Q: The target is the preprotein translocase subunit SecB from Bacteroidota, and the design is a 72-residue minibinder.

Target sequence: MKIQLENWKVLKLNFTSNEEVNTKENSFDLKTGHFYPEDELDTFGIGFEIEINDKRFDLNIETVFMFKLDKNISEEFKLSNFPKINAPAIAFPYLRAYISNLTLQSGFEPIMLPSINFVNLAEDKK

Starting design: GSIIVPLDGFDKDARSLSLLSIRIAEYLGTGIIIDLINYTDEDIDNVISVFRDNGFSVELNKERTEIRARKQ

Structure prediction before any mutation:
């Protein structure tokens, strides 16, 4: 079974400079989900929503990453860790690089998001 | 480590992910199927409500493990 990231898009981008620099520590909040288009049986999507609160700006981005398989998605695949862990781990570096470039080209020091442990995010804790 | 990340850990995740899913479905121009296996019954009801409030029809399967959502 071969799985490829086919394409991805930014669906929403809000970027606001803060009028006053504050002393709050930088933070971010990342959410991820997966979805299956009804009309493409060999395709699934990963969504990221990220909120970044930096001293100098606030940033909110929504993205979708589309993956294609070489066969139709089975119920076994849907229950596997691939859509929950592997696909987000494959997709996230693209979002990280986009954010780094966006912040740099917007006149700020670039932000470098940390590595994310998607095993921990997928843990059934609630 | 590099950055200390305070995660906001309350369950806005189901509502926020529903809104993201809606935006994705509108972008794709197709219905979407969403896996609910780890959702509580309350979260499932909230997800359905969010989709319906945004003009989607929603079909929940008998096992309550999956919804199909289509823009009306």
């Amino acid at each position: 079974m071969k799985i490829q990231l086919e394409n991805w898009k930014v669906l929403k981008l809000n970027f606001t400079s803060n009028e006053e620099v504050n002393t709050k520590e930088n933070s971010f909040d990342l959410k991820t989900g997966h979805f299956y288009p009804e009309d493409e049986l060999d395709t699934f999507g990963i969504g990221f929503e990220i909120e970044i609160n930096d001293k100098r700006f606030d940033l909110n981005i929504e993205t979708v990453f589309m993956f294609k398989l070489d066969k139709n998605i089975s119920e076994e695949f849907k229950l596997s860790n691939f859509p929950k862990i592997n696909a987000p781990a494959i997709a996230f570096p693209y979002l990280r690089a986009y954010i780094s470039n966006l912040t740099l080209q917007s006149g700020f020091e670039p932000i470098m998001l940390p590595s994310i442990n998607f095993v921990n995010l997928a843990e059934d804790k609630k | 480590g590099s950055i200390i990340v305070p995660l906001d850990g309350f369950d806005k995740d189901a509502r926020s992910l529903s809104l993201l899913s809606i935006r994705i479905a509108e972008y794709l121009g197709t219905g979407i199927i969403i896996d609910l296996i780890n959702y509580t019954d309350e979260d499932i009801d909230n997800v359905i409500s969010v989709f319906r409030d945004n003009g989607f029809s929603v079909e929940l399967n008998k096992e309550r493990t999956e919804i199909r959502a289509r823009k009306q």

How does the design sit?

A: Its first helix lies across the target's strands, with L20, I24 and Y27 against a patch including target L11, F35, G47, F48 and V64. Binder R23 forms a salt bridge with target E62, and the binder's second strand makes backbone hydrogen bonds to target Y36 and E38. All structures, and all verdicts on binding, are computed rather than measured.

Q: With that design as the parent, what does S21Q/I32G/D35Y do?

A: It is predicted to bind much more weakly. S21 touched target F35 and D35 touched target H34, but the candidate has no reliable pose. Glycine at 32 may loosen the second strand.

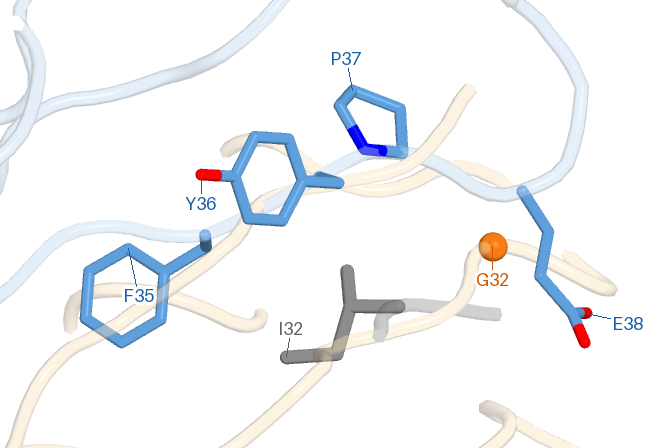
I32G overlaid on the parent's pose near target F35, Y36, P37 and E38, with old side chain gray, new orange and target blue. These views use one predicted model apiece and draw its polar contacts as dashes; the text counts only contacts that most of the models share.

Q: And L7I/I33A/R70L?

A: Predicted binding is weaker, with no trustworthy placement. L7 had no stable contact, but I33 lay against target E38 and R70 formed a salt bridge with it, which leucine cannot do.

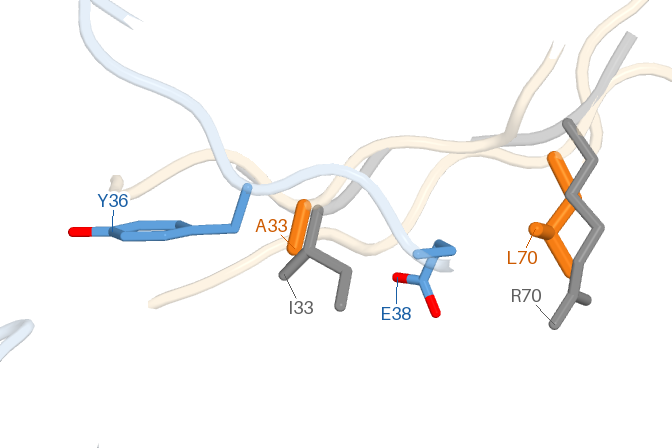
I33A/R70L beside target Y36 and E38.

Q: What about I24M/L28I/R70N?

A: Predicted binding is far weaker, and the pose is uncertain. I24 met target F35 and V64, and L28 met target P37. Reshaping both helix residues while removing R70's charge leaves several possible causes.

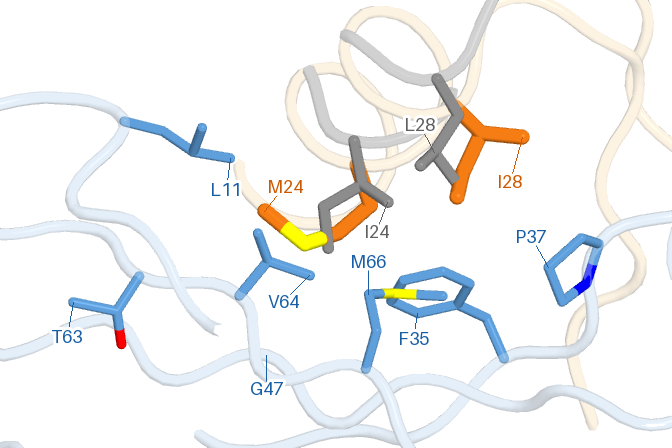
I24M/L28I near target F35, P37 and V64.

Q: How does L20F/G31Y/R68Y fare?

A: It is predicted to bind more weakly, without a dependable pose. Phenylalanine may crowd L20's site against target G47, F48 and E62. G31 bonded to target E38's backbone, and tyrosine cannot replace R68's salt bridge to that residue.

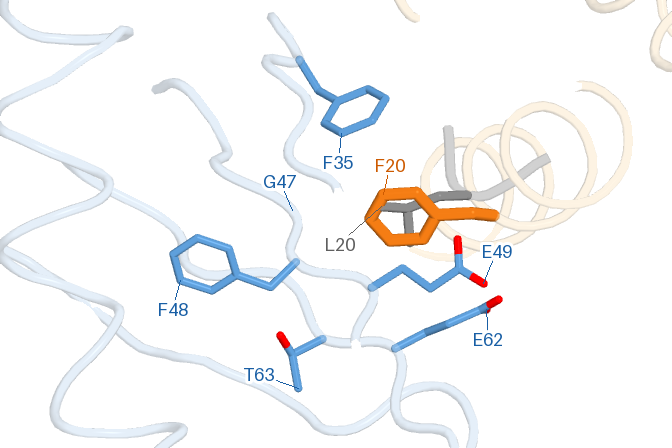
L20F beside target G47, F48 and E62.

Q: And I24L/T30E/R70Y?

A: Predicted binding is much weaker, and no convincing pose emerges. Loop residue T30 hydrogen-bonded to target D39, which glutamate might repel. The candidate also reshapes I24 and gives up R70's charge.

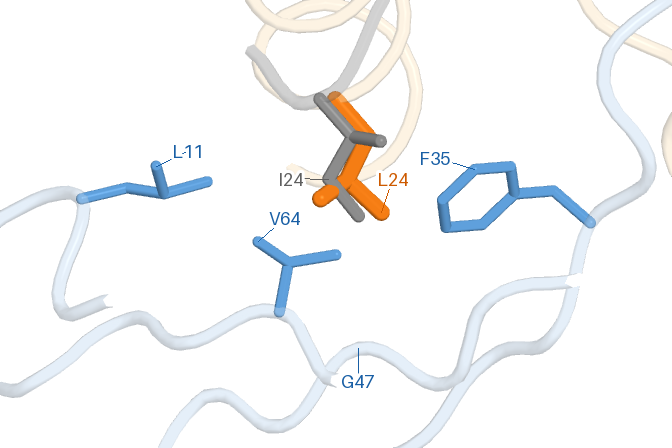
I24L near target F35 and V64.

Q: What happens with L17P/I24M/G31A?

A: This candidate is predicted to bind far more weakly and cannot be placed reliably. L17 rested against target K31 and T32. Proline probably disrupts the helix there, though the other substitutions also alter interface positions.

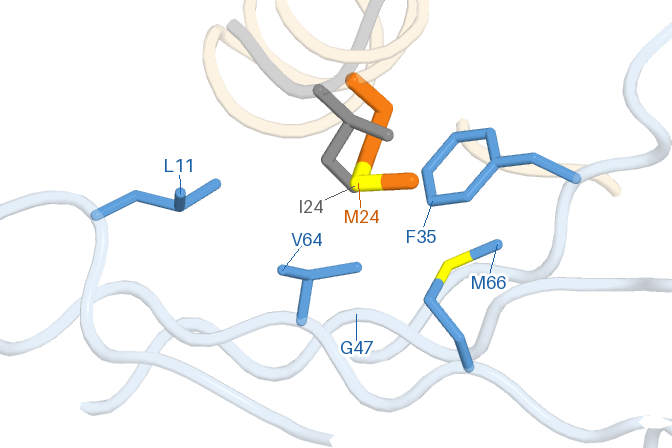
I24M near target F35 and V64.

Q: And S16T/L28I/G31E?

A: Predicted binding is about unchanged, so the parent stays. T16 keeps target K31 and adds E49, while I28 trades target P37 for F35 and M66. The pose shifts: position 31 loses its backbone bond, and first-strand S2 and I4 bond to target E38 and Y36. That alternative pairing may offset the losses.

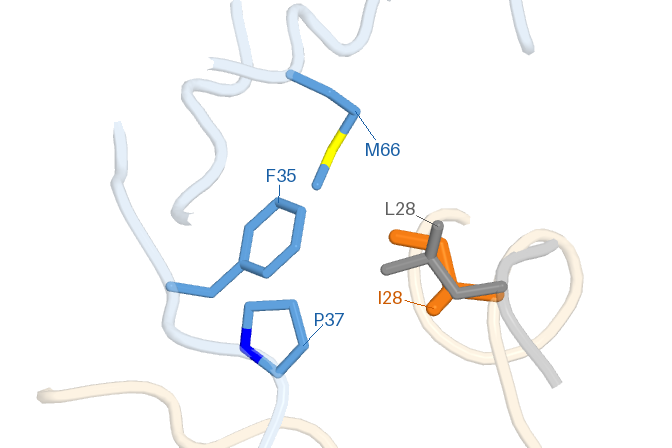
L28I among target F35, P37 and M66.

Q: What does D8N/R23W/I32Y do?

A: Predicted binding is much weaker, with the pose unresolved. D8 and I32 had little or no target contact. R23 lay along target L11 and K12 and paired with E62, so exchanging its charge for a bulky ring is a plausible cost.

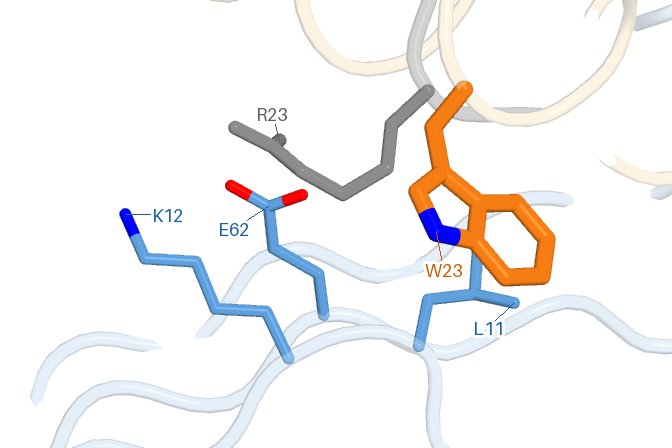
R23W near target L11, K12 and E62.

Q: How about L20T/I24D/I32G?

A: It is predicted to bind more weakly, with no credible pose. Threonine shrinks L20, and aspartate brings charge where I24 met nonpolar target F35 and V64. Either could spoil the packing, as could a looser second strand.

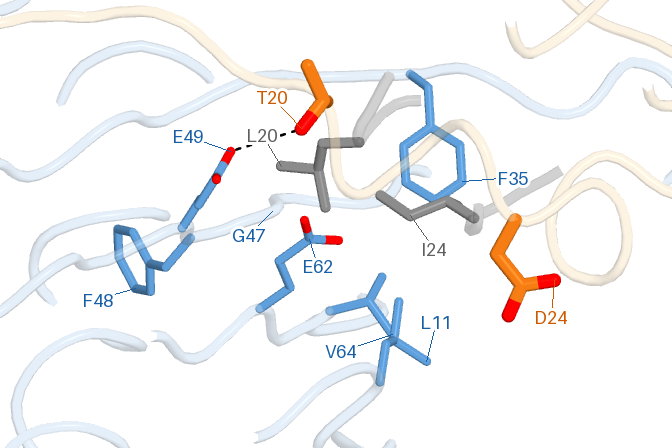
L20T/I24D near target F35, F48 and V64.

Q: And I3S/I32Y/R68V?

A: Predicted binding is weaker and the placement doubtful. I3 had no lasting contact and I32 only grazed the target. Losing R68's salt bridge to target E38 may matter, as may changes to the binder's fold.

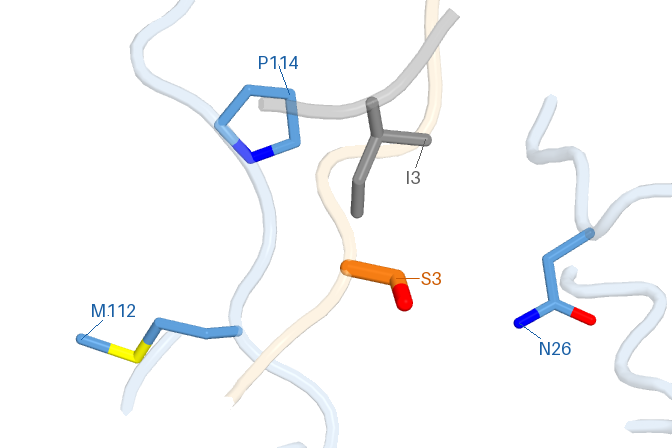
I3S overlaid on the parent's pose near target N26, M112 and P114.

Q: What about S21V/R23Y/I33M?

A: It is predicted to bind far more weakly, without a settled pose. Tyrosine cannot keep R23's salt bridge to target E62, but the residues meeting target F35 and E38 change too, so the cause is unclear.

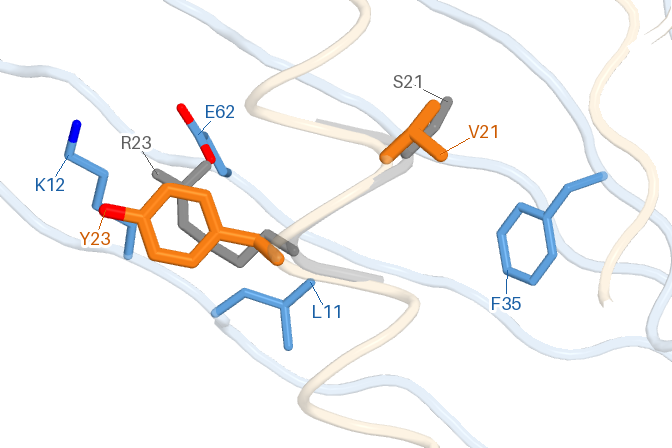
S21V/R23Y near target L11, K12, F35 and E62.

Q: And L20Y/G31R/R68K?

A: Predicted binding is weaker, with no reliable pose. Lysine preserves the charge R68 offered target E38, though with shorter reach. A ring at 20 may fit poorly against target G47, and G31R adds bulk to the paired strand.

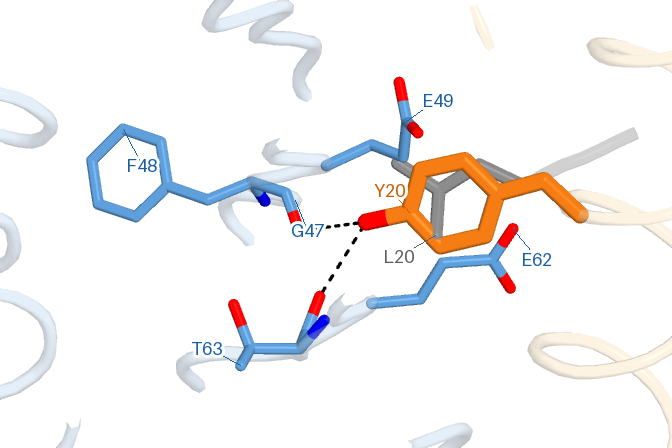
L20Y beside target G47, F48 and E62.

Q: How does S16A/S21T/S49K fare?

A: It is predicted to bind more tightly and becomes the parent. A16 still touches target K31, T21 loses S21's contact with target F35, and position 49, in the second helix, stays off the interface. I24 gains target L11. Alanine may steady the first helix, but no substitution can be credited alone.

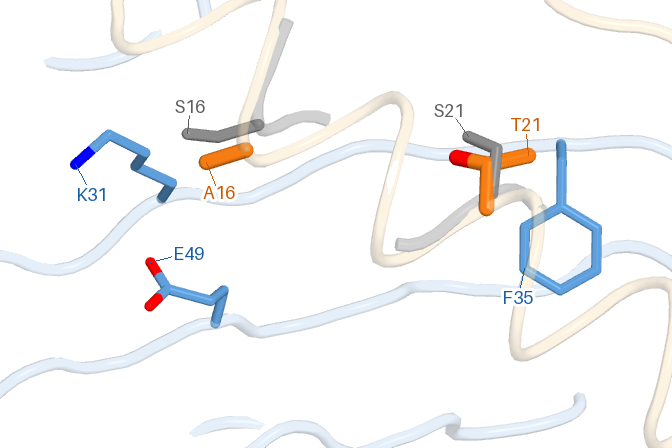
S16A/S21T near target K31, F35 and E49.

Q: What does G9K/G55D/F56Y do?

A: Predicted binding is weaker. None of these positions holds a target contact before or after, so any effect seems indirect. The pose shifts, bringing binder V5 and L7 against target F28 and binder F10 against target L30, while binder D13 loses a salt bridge to target K31.

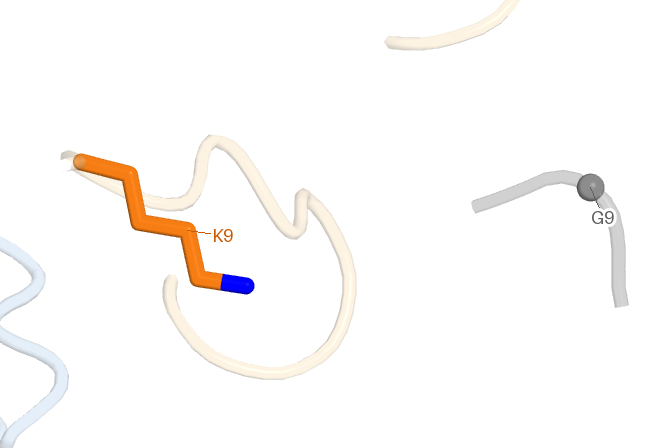
G9K with the parent overlaid on the new pose and no target residue close enough to draw.

Q: And L17I/R23N/I24T?

A: It is predicted to bind much more weakly, and its pose is uncertain. Besides reshaping L17, it removes the charge facing target E62 and puts a smaller, polar residue against target L11, F35 and V64, probably eroding the helix's grip.

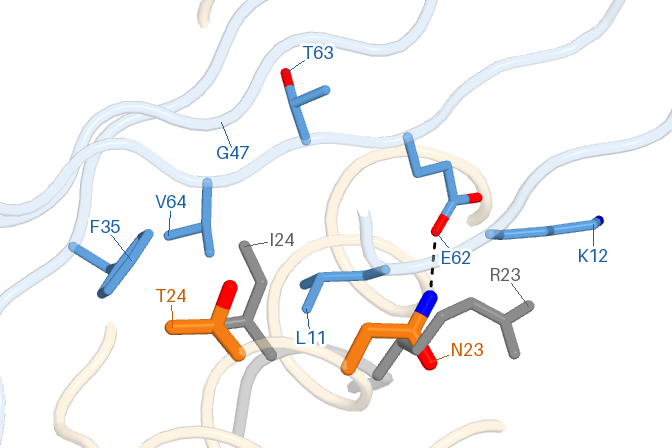
R23N/I24T near target L11, F35, E62 and V64.

Q: What about D13Q/R23L/I32N?

A: Predicted binding is far weaker, with no dependable placement. D13 and R23 formed salt bridges to target K31 and E62, which neutral replacements cannot retain. Asparagine at 32 may also suit the strand poorly.

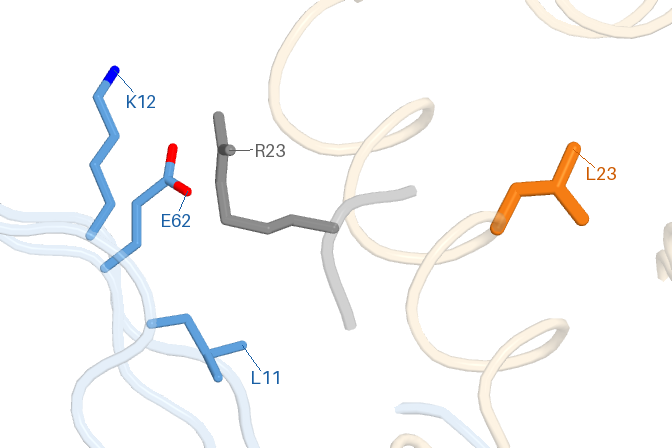
R23L overlaid on the parent's pose near target L11, K12 and E62.

Q: And G9K/Y39P/E66V?

A: It is predicted to bind much more tightly and becomes the parent. Loop residue K9 now touches target K125, P39 stays off the interface, and V66 drops E66's proximity to target E75 and salt bridge to K78. The pose shifts: binder G1 and S2 hydrogen-bond to target D39 and E38, while T30 leaves target P37 and D39, and I24 leaves L11. The new anchoring may explain the gain. G9K also appeared in a candidate with weaker predicted binding, so it cannot simply take the credit.

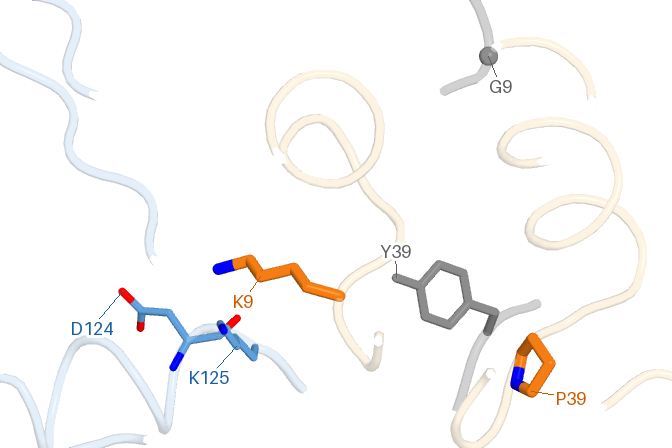
G9K/Y39P near target D124 and K125, with the earlier binder overlaid on the new pose.

Q: How does K9V/L17E/I24V fare?

A: Predicted binding is much weaker. V9 loses target K125, and E17 forms a salt bridge with that lysine but abandons target K31 and T32. V24 keeps target F35 and V64, while L28 loses F35. The salt bridge apparently cannot repay the lost packing.

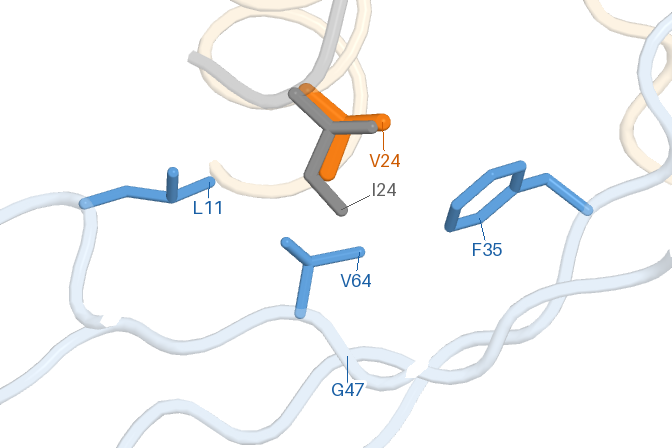
I24V near target F35 and V64.

Q: Which design is best overall?

A: The one carrying G9K/S16A/S21T/Y39P/S49K/E66V. It has a confidently modelled interface and is predicted to bind much more tightly than the start.

Final design: GSIIVPLDKFDKDARALSLLTIRIAEYLGTGIIIDLINPTDEDIDNVIKVFRDNGFSVELNKERTVIRARKQ

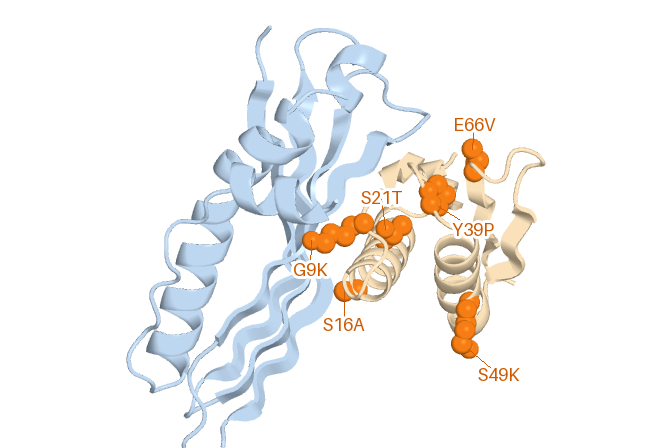
The final complex, target pale blue and binder pale orange, with side chains that differ from the start as orange spheres.

Q: What does this target want from a binder?

A: The predictions favor a helix with nonpolar L17 against target K31 and T32, L20 against G47 and F48, I24 and L28 against F35, and aromatic Y27 against L11 and V64. They favor complementary charges around it: binder D8, D13 and R23 facing target K84, K31 and E62. A strand should pair with the backbone of target Y36 and E38, as S2 and I4 do in the final design.

Because substitutions come in groups, the cautions are inferences: avoid proline within the helix, rings at 20, small or polar residues at 20 and 24, and loss of the positive charge at 23. The predicted gains come with those helix anchors intact and changes around them.